A site that mixes greasy and charged side chains poses two problems at once: a binder must cover the nonpolar surface, and it must compensate any polar group that it takes out of water. The uncharacterized protein YjaG of Salmonella typhi presented such a site, with methionines, threonines and tyrosines lying among acidic residues. All structures and binding effects described here were computed, and none was measured.

The target sequence was MLQNPIHLRLERLESWQHVTFMACLCERMYPNYAMFCKQTEFGDGQIYRRILDLIWETLTVKDAKVNFDSQLEKFEEAIPAADDYDLYGVYPAIDACVALSELMHSRLSGETLEHAIEVSKTSITTVAMLEMTQAGREMTDEELKTNPAVEQEWDIQWEIFRLLADCEERDIELIKGLRADLREAGESNIGINFQQ

The starting binder, 82 residues long, was MSIEELIEKFIEQQDEEIKEFHRENPEVFRAFARKVRDSGLDLRDVFLSVFREFVEKYPGEEYGKRLFLVGRKLYYFVRRYL

Predicted starting complex, target first:
Amino acid sequence: MLQNPIHLRLERLESWQHVTFMACLCERMYPNYAMFCKQTEFGDGQIYRRILDLIWETLTVKDAKVNFDSQLEKFEEAIPAADDYDLYGVYPAIDACVALSELMHSRLSGETLEHAIEVSKTSITTVAMLEMTQAGREMTDEELKTNPAVEQEWDIQWEIFRLLADCEERDIELIKGLRADLREAGESNIGINFQQ
Amino acid sequence: MSIEELIEKFIEQQDEEIKEFHRENPEVFRAFARKVRDSGLDLRDVFLSVFREFVEKYPGEEYGKRLFLVGRKLYYFVRRYL
């Protein structure tokens, strides 16, 4: 469904680059979750923001430590059950939660490559599912590859990858800049804006 | 919990339209379960594989739309457990 050369290229990166890549994609998916929480009054979305802030802290602050087992346990209750809701937005919200969970698991396992590939596929799946839903039918792999929204999501993932790949060592200013740029853009992988 | 038990739980929670689809098309759900157990495919690819199999078998726009919507709901239900 969602094959892209970026997954092979991620093999060239180190653990901190994989984690940063995943954090960027979670920032892009956060508005999907936040909007869902606001529209349905399912929690307040703040646990997602707090966990993501902790992850950014582990990338930018020397000796920052986070108990990701504890964070995953707390986050379990913040994942909506699809069948409890009749609105489409539950699906992008679940995808956003899956991505953050994968990121947290990567910090426990050290298998950051496999988790980064999964987060990449999760983000592109959110876009592809919306496009097929709006079309009212499945699309072939060829149709998805040439779909403008799918192409845009791949282009953004490649832009993040290239910025990270140009680093010889962990670049704290780059990491902070990526976080700031993605939060200021405020638009999700499916075009949702959540500024509040 | 087995994939068969997850599918059973999924159907119990659905509205009558999806319950009717299940009664009319039990082979779709059996194919999904078999591929989850046996294929080694990513759950996303299982979803698409089942969709493509049955759209080829039963060509028709209305059937394909129903199949896609039911399959999407099933996919998102099951992925939390797998």
């Amino acid at each position: 469904m969602l094959q892209n050369p970026i997954h092979l290229r991620l093999e060239r990166l180190e653990s901190w680059q994989h984690v940063t890549f995943m954090a960027c994609l979670c920032e892009r998916m956060y508005p999907n979750y936040a909007m869902f929480c606001k529209q349905t009054e399912f929690g307040d979305g703040q646990i997602y923001r707090r966990i993501l802030d902790l992850i950014w802290e582990t990338l930018t602050v020397k000796d920052a430590k986070v108990n990701f087992d504890s964070q995953l346990e707390k986050f379990e209750e913040a994942i909506p059950a699809a069948d409890d809701y009749d609105l489409y937005g539950v699906y992008p919200a679940i995808d956003a939660c899956v991505a953050l969970s994968e990121l947290m698991h990567s910090r426990l396992s050290g298998e950051t490559l496999e988790h980064a590939i999964e987060v990449s596929k999760t983000s592109i799946t959110t876009v592809a599912m919306l496009e097929m839903t709006q079309a009212g039918r499945e699309m072939t792999d060829e149709e998805l590859k040439t779909n403008p929204a799918v192409e845009q999501e791949w282009d953004i993932q490649w832009e993040i990858f290239r910025l990270l790949a140009d680093c010889e060592e962990r670049d704290i200013e780059l990491i902070k800049g990526l976080r700031a740029d993605l939060r200021e853009a405020g638009e999700s992988n499916i075009g949702i804006n959540f500024q509040q | 919990m087995s994939i068969e038990e997850l599918i059973e739980k999924f159907i119990e929670q659905q509205d009558e339209e999806i319950k009717e689809f299940h009664r009319e098309n039990p082979e779709v759900f059996r194919a999904f379960a078999r591929k989850v157990r046996d294929s080694g495919l990513d759950l996303r690819d299982v979803f698409l594989s089942v969709f493509r199999e049955f759209v080829e078998k039963y060509p028709g726009e209305e059937y394909g739309k129903r199949l896609f919507l039911v399959g999407r709901k099933l996919y998102y239900f099951v992925r939390r457990y797998l």

The binder engaged mainly through its fourth and fifth helices. From the fourth, Arg44 and Arg52 formed salt bridges with target Glu118 and Asp141, respectively. From the fifth, Arg72 and Tyr76 lay against target Tyr91, while Arg79 paired with target Asp95. Each trial was compared with the parent, meaning the best design up to that point.

The first trial changed Arg52 to Tyr and Arg80 to Lys, and the variant's affinity was estimated to be lower than the parent's. Arg52 had paired with target Asp141, whereas Arg80, on the fifth helix, had only grazed target Glu76 and Ala81. Losing the salt bridge might have mattered, but the variant could not be placed reliably on the target, so neither the cause nor the responsible replacement could be identified.

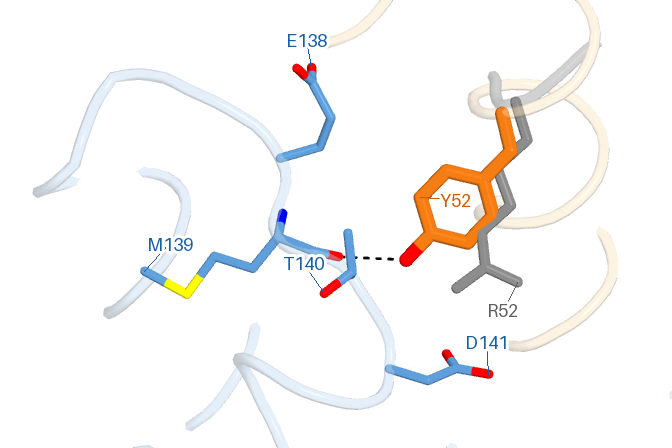
Arg52 to Tyr is shown near target Glu138, Met139, Thr140 and Asp141, with the old side chain gray, the new one orange and target residues blue. In every panel, a dashed line is a polar contact in that particular model; the description keeps to bonds found in a majority of the models.

Changing Arg44 to Phe and Asp45 to Glu, both on the fourth helix, made the predicted interaction far stronger. Arg44 had bridged to target Glu118 and rested on Lys121 and Thr125. Phe44 instead settled among target Met1, Leu2, Thr125, Ala128, Met129 and Met132, and binder Asp42 gained a salt bridge with target Lys121. Glu45 only brushed the target, without Asp45's hydrogen bond to the backbone of target Met1. Burying a ring among flexible, nonpolar methionines was the likelier source of the gain, although the replacements were not tested separately. This variant became the parent.

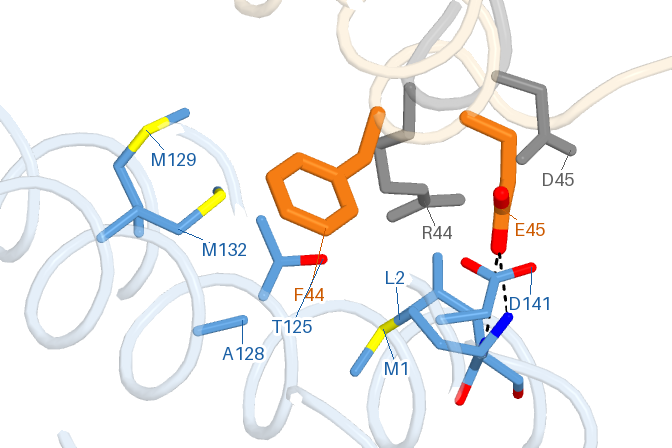
Arg44 to Phe and Asp45 to Glu are shown with target residues including Met1, Leu2, Thr125, Ala128, Met129 and Met132.

Scoring Asp38 to Glu suggested essentially unchanged binding in the model. Neither side chain made a lasting target contact from this spot on the third helix, so the extra methylene presumably had little to act on. The parent was kept.

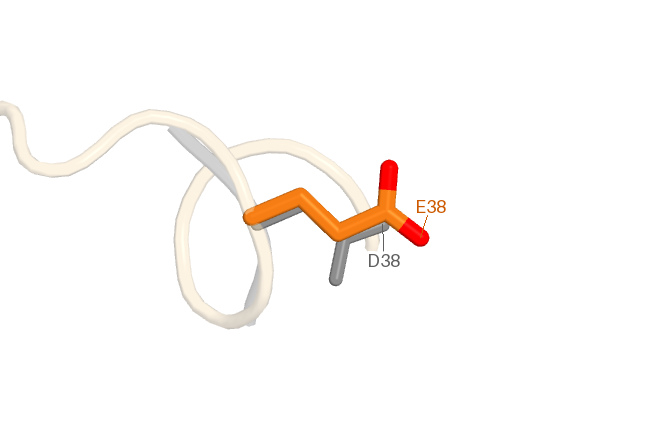
Asp38 to Glu is shown with no target residue near enough to be drawn.

With Gln14 to Arg and Arg72 to Leu, the estimated affinity stayed close to the parent's. At loop position 14, a hydrogen bond to target Asp83 became a salt bridge. Leu72 kept the arginine's packing against target Tyr88, Tyr91 and Met129 but lost its hydrogen bond to Thr133. Arginine has a hydrocarbon stem beneath its charged tip, and leucine may have stood in for that stem, though opposing effects of the two replacements could also have cancelled. Neither was carried forward.

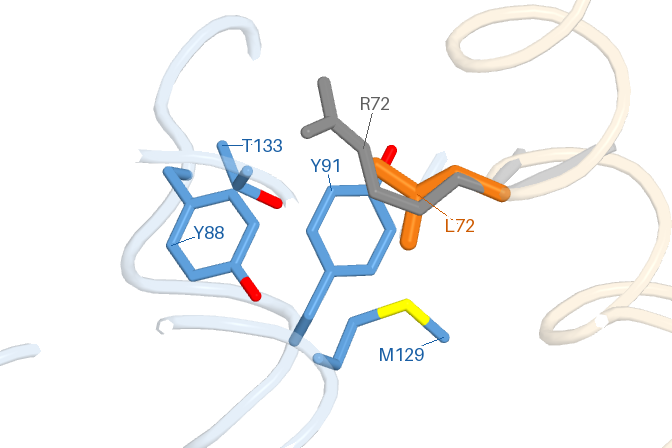
Arg72 to Leu is shown beside target Tyr88, Tyr91, Met129 and Thr133.

Changing Leu69 to Lys and Arg72 to Ile left the modelled interaction neither clearly stronger nor weaker. Position 69, on the fifth helix, had no stable target contact before or after. Ile72 held on to target Tyr91 and Met129 while giving up Tyr88 and the bond to Thr133, again suggesting that an aliphatic side chain could serve here. The parent remained.

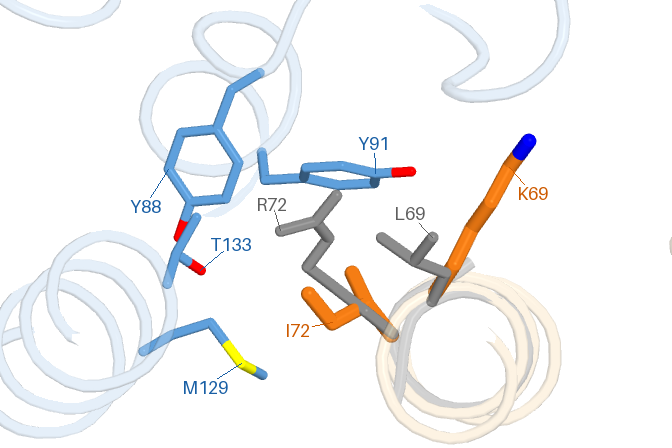
Arg72 to Ile and Leu69 to Lys are shown with target Tyr88, Tyr91, Met129 and Thr133.

The prediction for Arg52 to His suggested about the same binding. In the parent, Arg52 formed salt bridges with target Glu138 and Asp141. Histidine lost both, yet kept the hydrogen bond to the backbone of target Met139 and the packing against Thr140. The bridges apparently added little, as is common where water competes for the charges. The replacement was not kept.

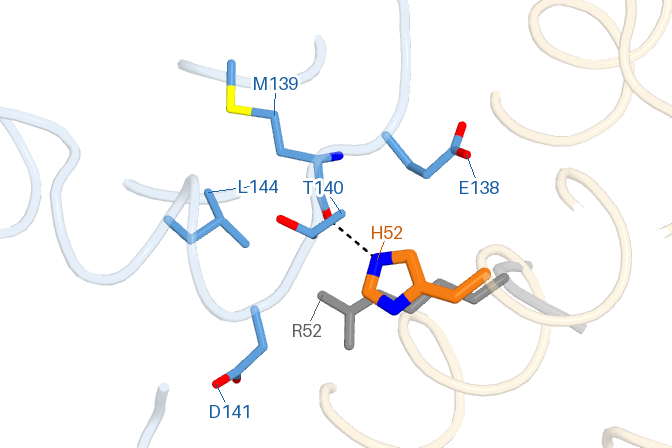
Arg52 to His is shown near target Glu138, Met139, Thr140, Asp141 and Leu144.

For Arg72 to Phe, affinity was estimated to be far lower than the parent's. The ring still touched target Tyr88, Tyr91 and Met129, and it lacked the bond to Thr133, but so had leucine. Elsewhere, binder Gln14, Phe44 and Phe68 lost their respective contacts with target Asp83, Met1 and Thr133. The local contacts did not explain so large a drop; perhaps the broad, rigid ring shifted how the binder sat. The parent stayed in place.

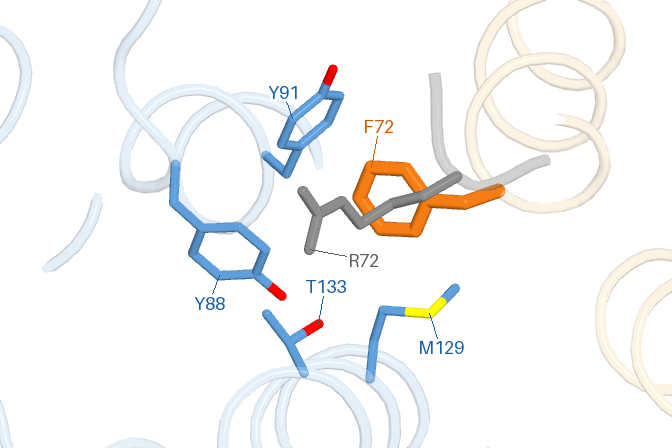
Arg72 to Phe is shown among target Tyr88, Tyr91, Met129 and Thr133.

Relative to the parent, Tyr75 to Phe made the computed interaction slightly stronger. Both rings reached from the fifth helix to target Thr125 and Met129, while binder Arg79 lost a hydrogen bond to target Thr122. Removing a hydroxyl can make a ring easier to bury, but the contacts offered no clear reason for this small gain. The variant became the parent.

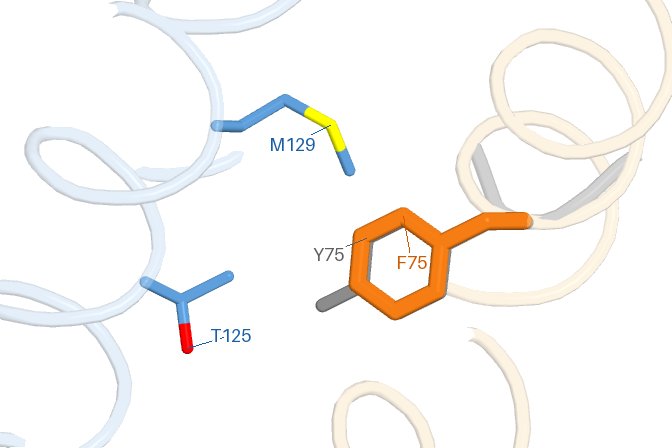
Tyr75 to Phe is shown against target Thr125 and Met129.

Scoring Arg72 to Asn pointed to far poorer predicted binding. Asparagine touched only target Met129, losing Tyr88, Tyr91 and the bond to Thr133. Binder Tyr76 and Arg79 also lost their packing against target Ile94 and Val98, respectively. A short, polar amide probably could not cover the surface that arginine, leucine or isoleucine did, and the replacement was dropped.

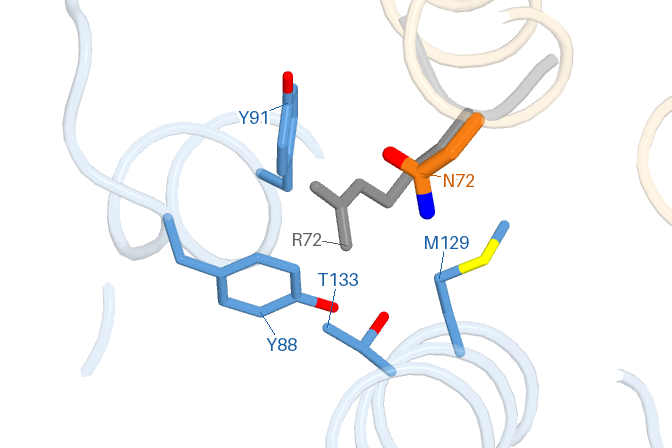
Arg72 to Asn is shown with target Tyr88, Tyr91, Met129 and Thr133.

The next trial changed Phe51 to Leu and Phe75 back to Tyr, and its affinity was estimated to be higher than the parent's. Leu51, on the fourth helix, lay against target Glu138 as the ring had, and Tyr75 kept target Thr125 and Met129. Binder Val55 and Phe68 gained contacts with target Glu138 and Arg137, respectively, and binder Arg79 recovered its bond to target Thr122. Since tyrosine at 75 had been slightly less favorable on its own, the gain probably came from Leu51, whose smaller size may have let its neighbors approach the target loop. This variant became the parent.

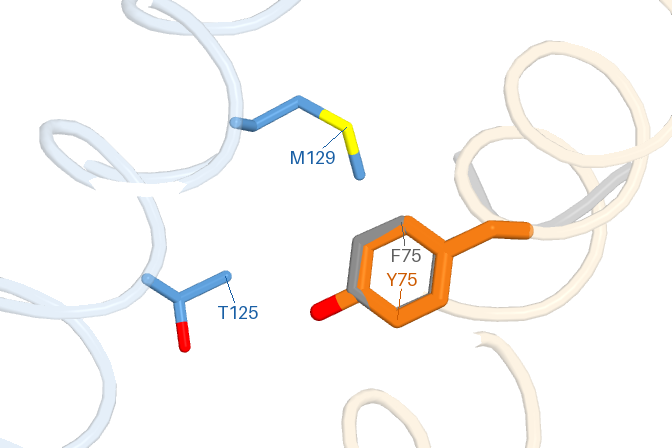
Phe75 to Tyr is shown against target Thr125 and Met129.

Changing Asp42 to Ile, in the loop before the fourth helix, made the predicted interaction weaker. Isoleucine kept the contact with target Leu2 and removed a negative charge near target Glu118, but it forfeited the salt bridge with Lys121. Binder Phe44 and Tyr75 also lost some packing. The aspartate's bridge thus seemed to outweigh any repulsion, and the parent was retained.

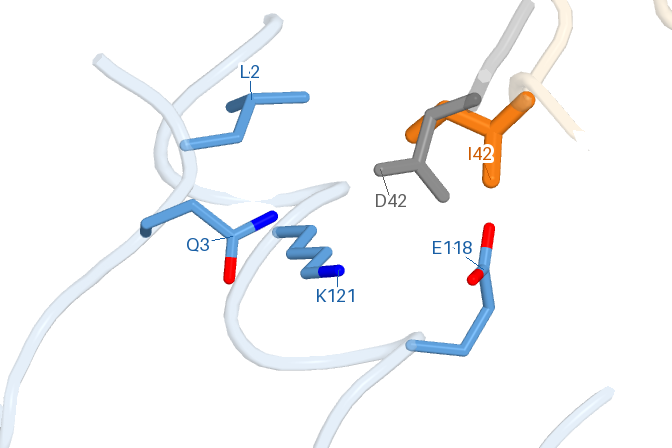
Asp42 to Ile is shown near target Leu2, Gln3, Glu118 and Lys121.

Modelling Lys65 to Glu with Arg79 to His suggested poorer binding. Position 65, on the fifth helix, only skimmed target Gly136 in either form. His79 still touched target Val98 but lost arginine's salt bridge with Asp95 and hydrogen bond to Thr122. Histidine is shorter and usually neutral, which made it the likelier cause, though it was not tested alone. A new bridge between binder Lys73 and target Asp83 evidently did not compensate, and neither replacement was kept.

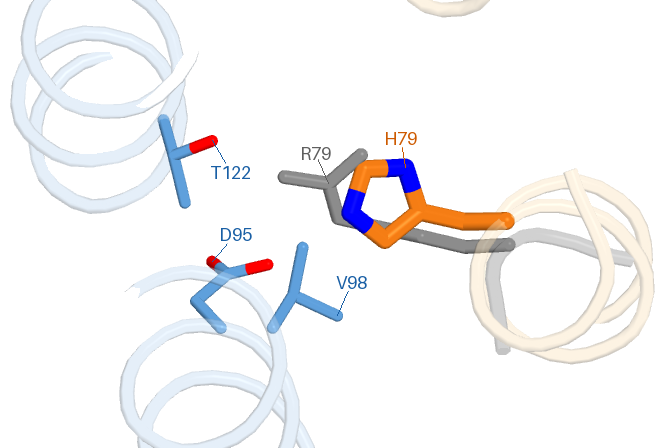
Arg79 to His is shown with target Asp95, Val98 and Thr122.

With Phe47 to Val and Arg52 to Asn, the estimated affinity was close to the parent's. Valine, on the fourth helix, lost the ring's contact with target Met129. Asn52 lost the bridge to target Asp141 but, like histidine, preserved the backbone bond to Met139 and the contact with Thr140. Neither lost contact appeared essential, although new packing, such as binder Phe68 against target Met129, may have offset them. The parent was unchanged.

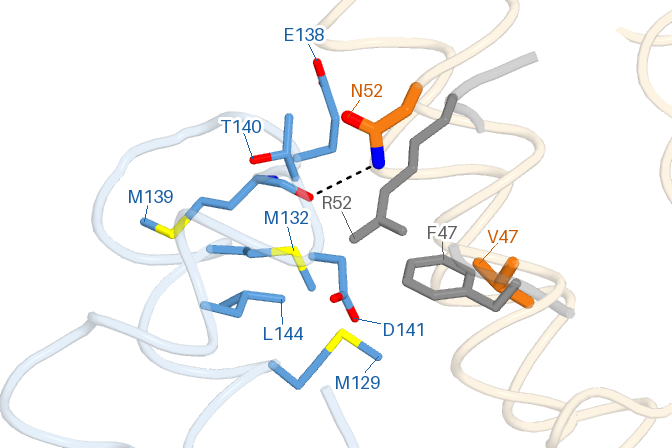
Arg52 to Asn and Phe47 to Val are shown with target residues including Met129, Met139, Thr140 and Asp141.

Changing Gln14 to Asp and Phe68 to Leu made no clear difference to the computed strength of the interaction. Asp14 lost the hydrogen bond to target Asp83, unsurprisingly for two acids. Leu68, on the fifth helix, kept target Met132 and Arg137 while exchanging Thr133 and Glu138 for Gly136. Both positions seemed tolerant, at least in combination, and the parent stood.

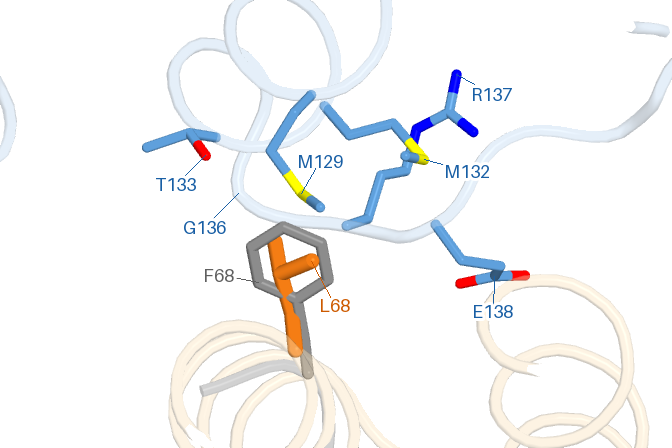
Phe68 to Leu is shown near target Met129, Met132, Thr133, Gly136, Arg137 and Glu138.

The best design overall came from the tenth trial and differed from the start by Arg44 to Phe, Asp45 to Glu and Phe51 to Leu. Its interface was modelled with confidence, and its predicted binding was far better than that of the start.

Its sequence was MSIEELIEKFIEQQDEEIKEFHRENPEVFRAFARKVRDSGLDLFEVFLSVLREFVEKYPGEEYGKRLFLVGRKLYYFVRRYL

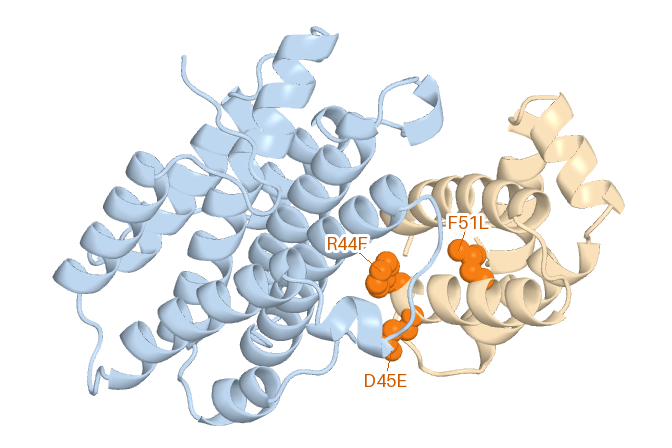
The whole final complex is shown with the target pale blue, the binder pale orange and the side chains that differ from the start as orange spheres.

For this target, the predictions favored phenylalanine at binder position 44, tested together with Glu45, to fill the methionine-rich patch, and leucine over phenylalanine at 51. They favored charged partners nearby: binder Asp42 for target Lys121 and, probably, binder Arg79 for target Asp95. Position 72 suited arginine and appeared to accept leucine or isoleucine, position 75 took either aromatic ring tried, and position 52 tolerated side chains that kept the hydrogen bond to the target backbone. Binder Tyr76 lay across target Tyr91, Ile94 and Asp95 but was never varied. The choices to avoid were phenylalanine or asparagine at 72 above all, followed by isoleucine at 42 and the pairs Tyr52 with Lys80 and Glu65 with His79.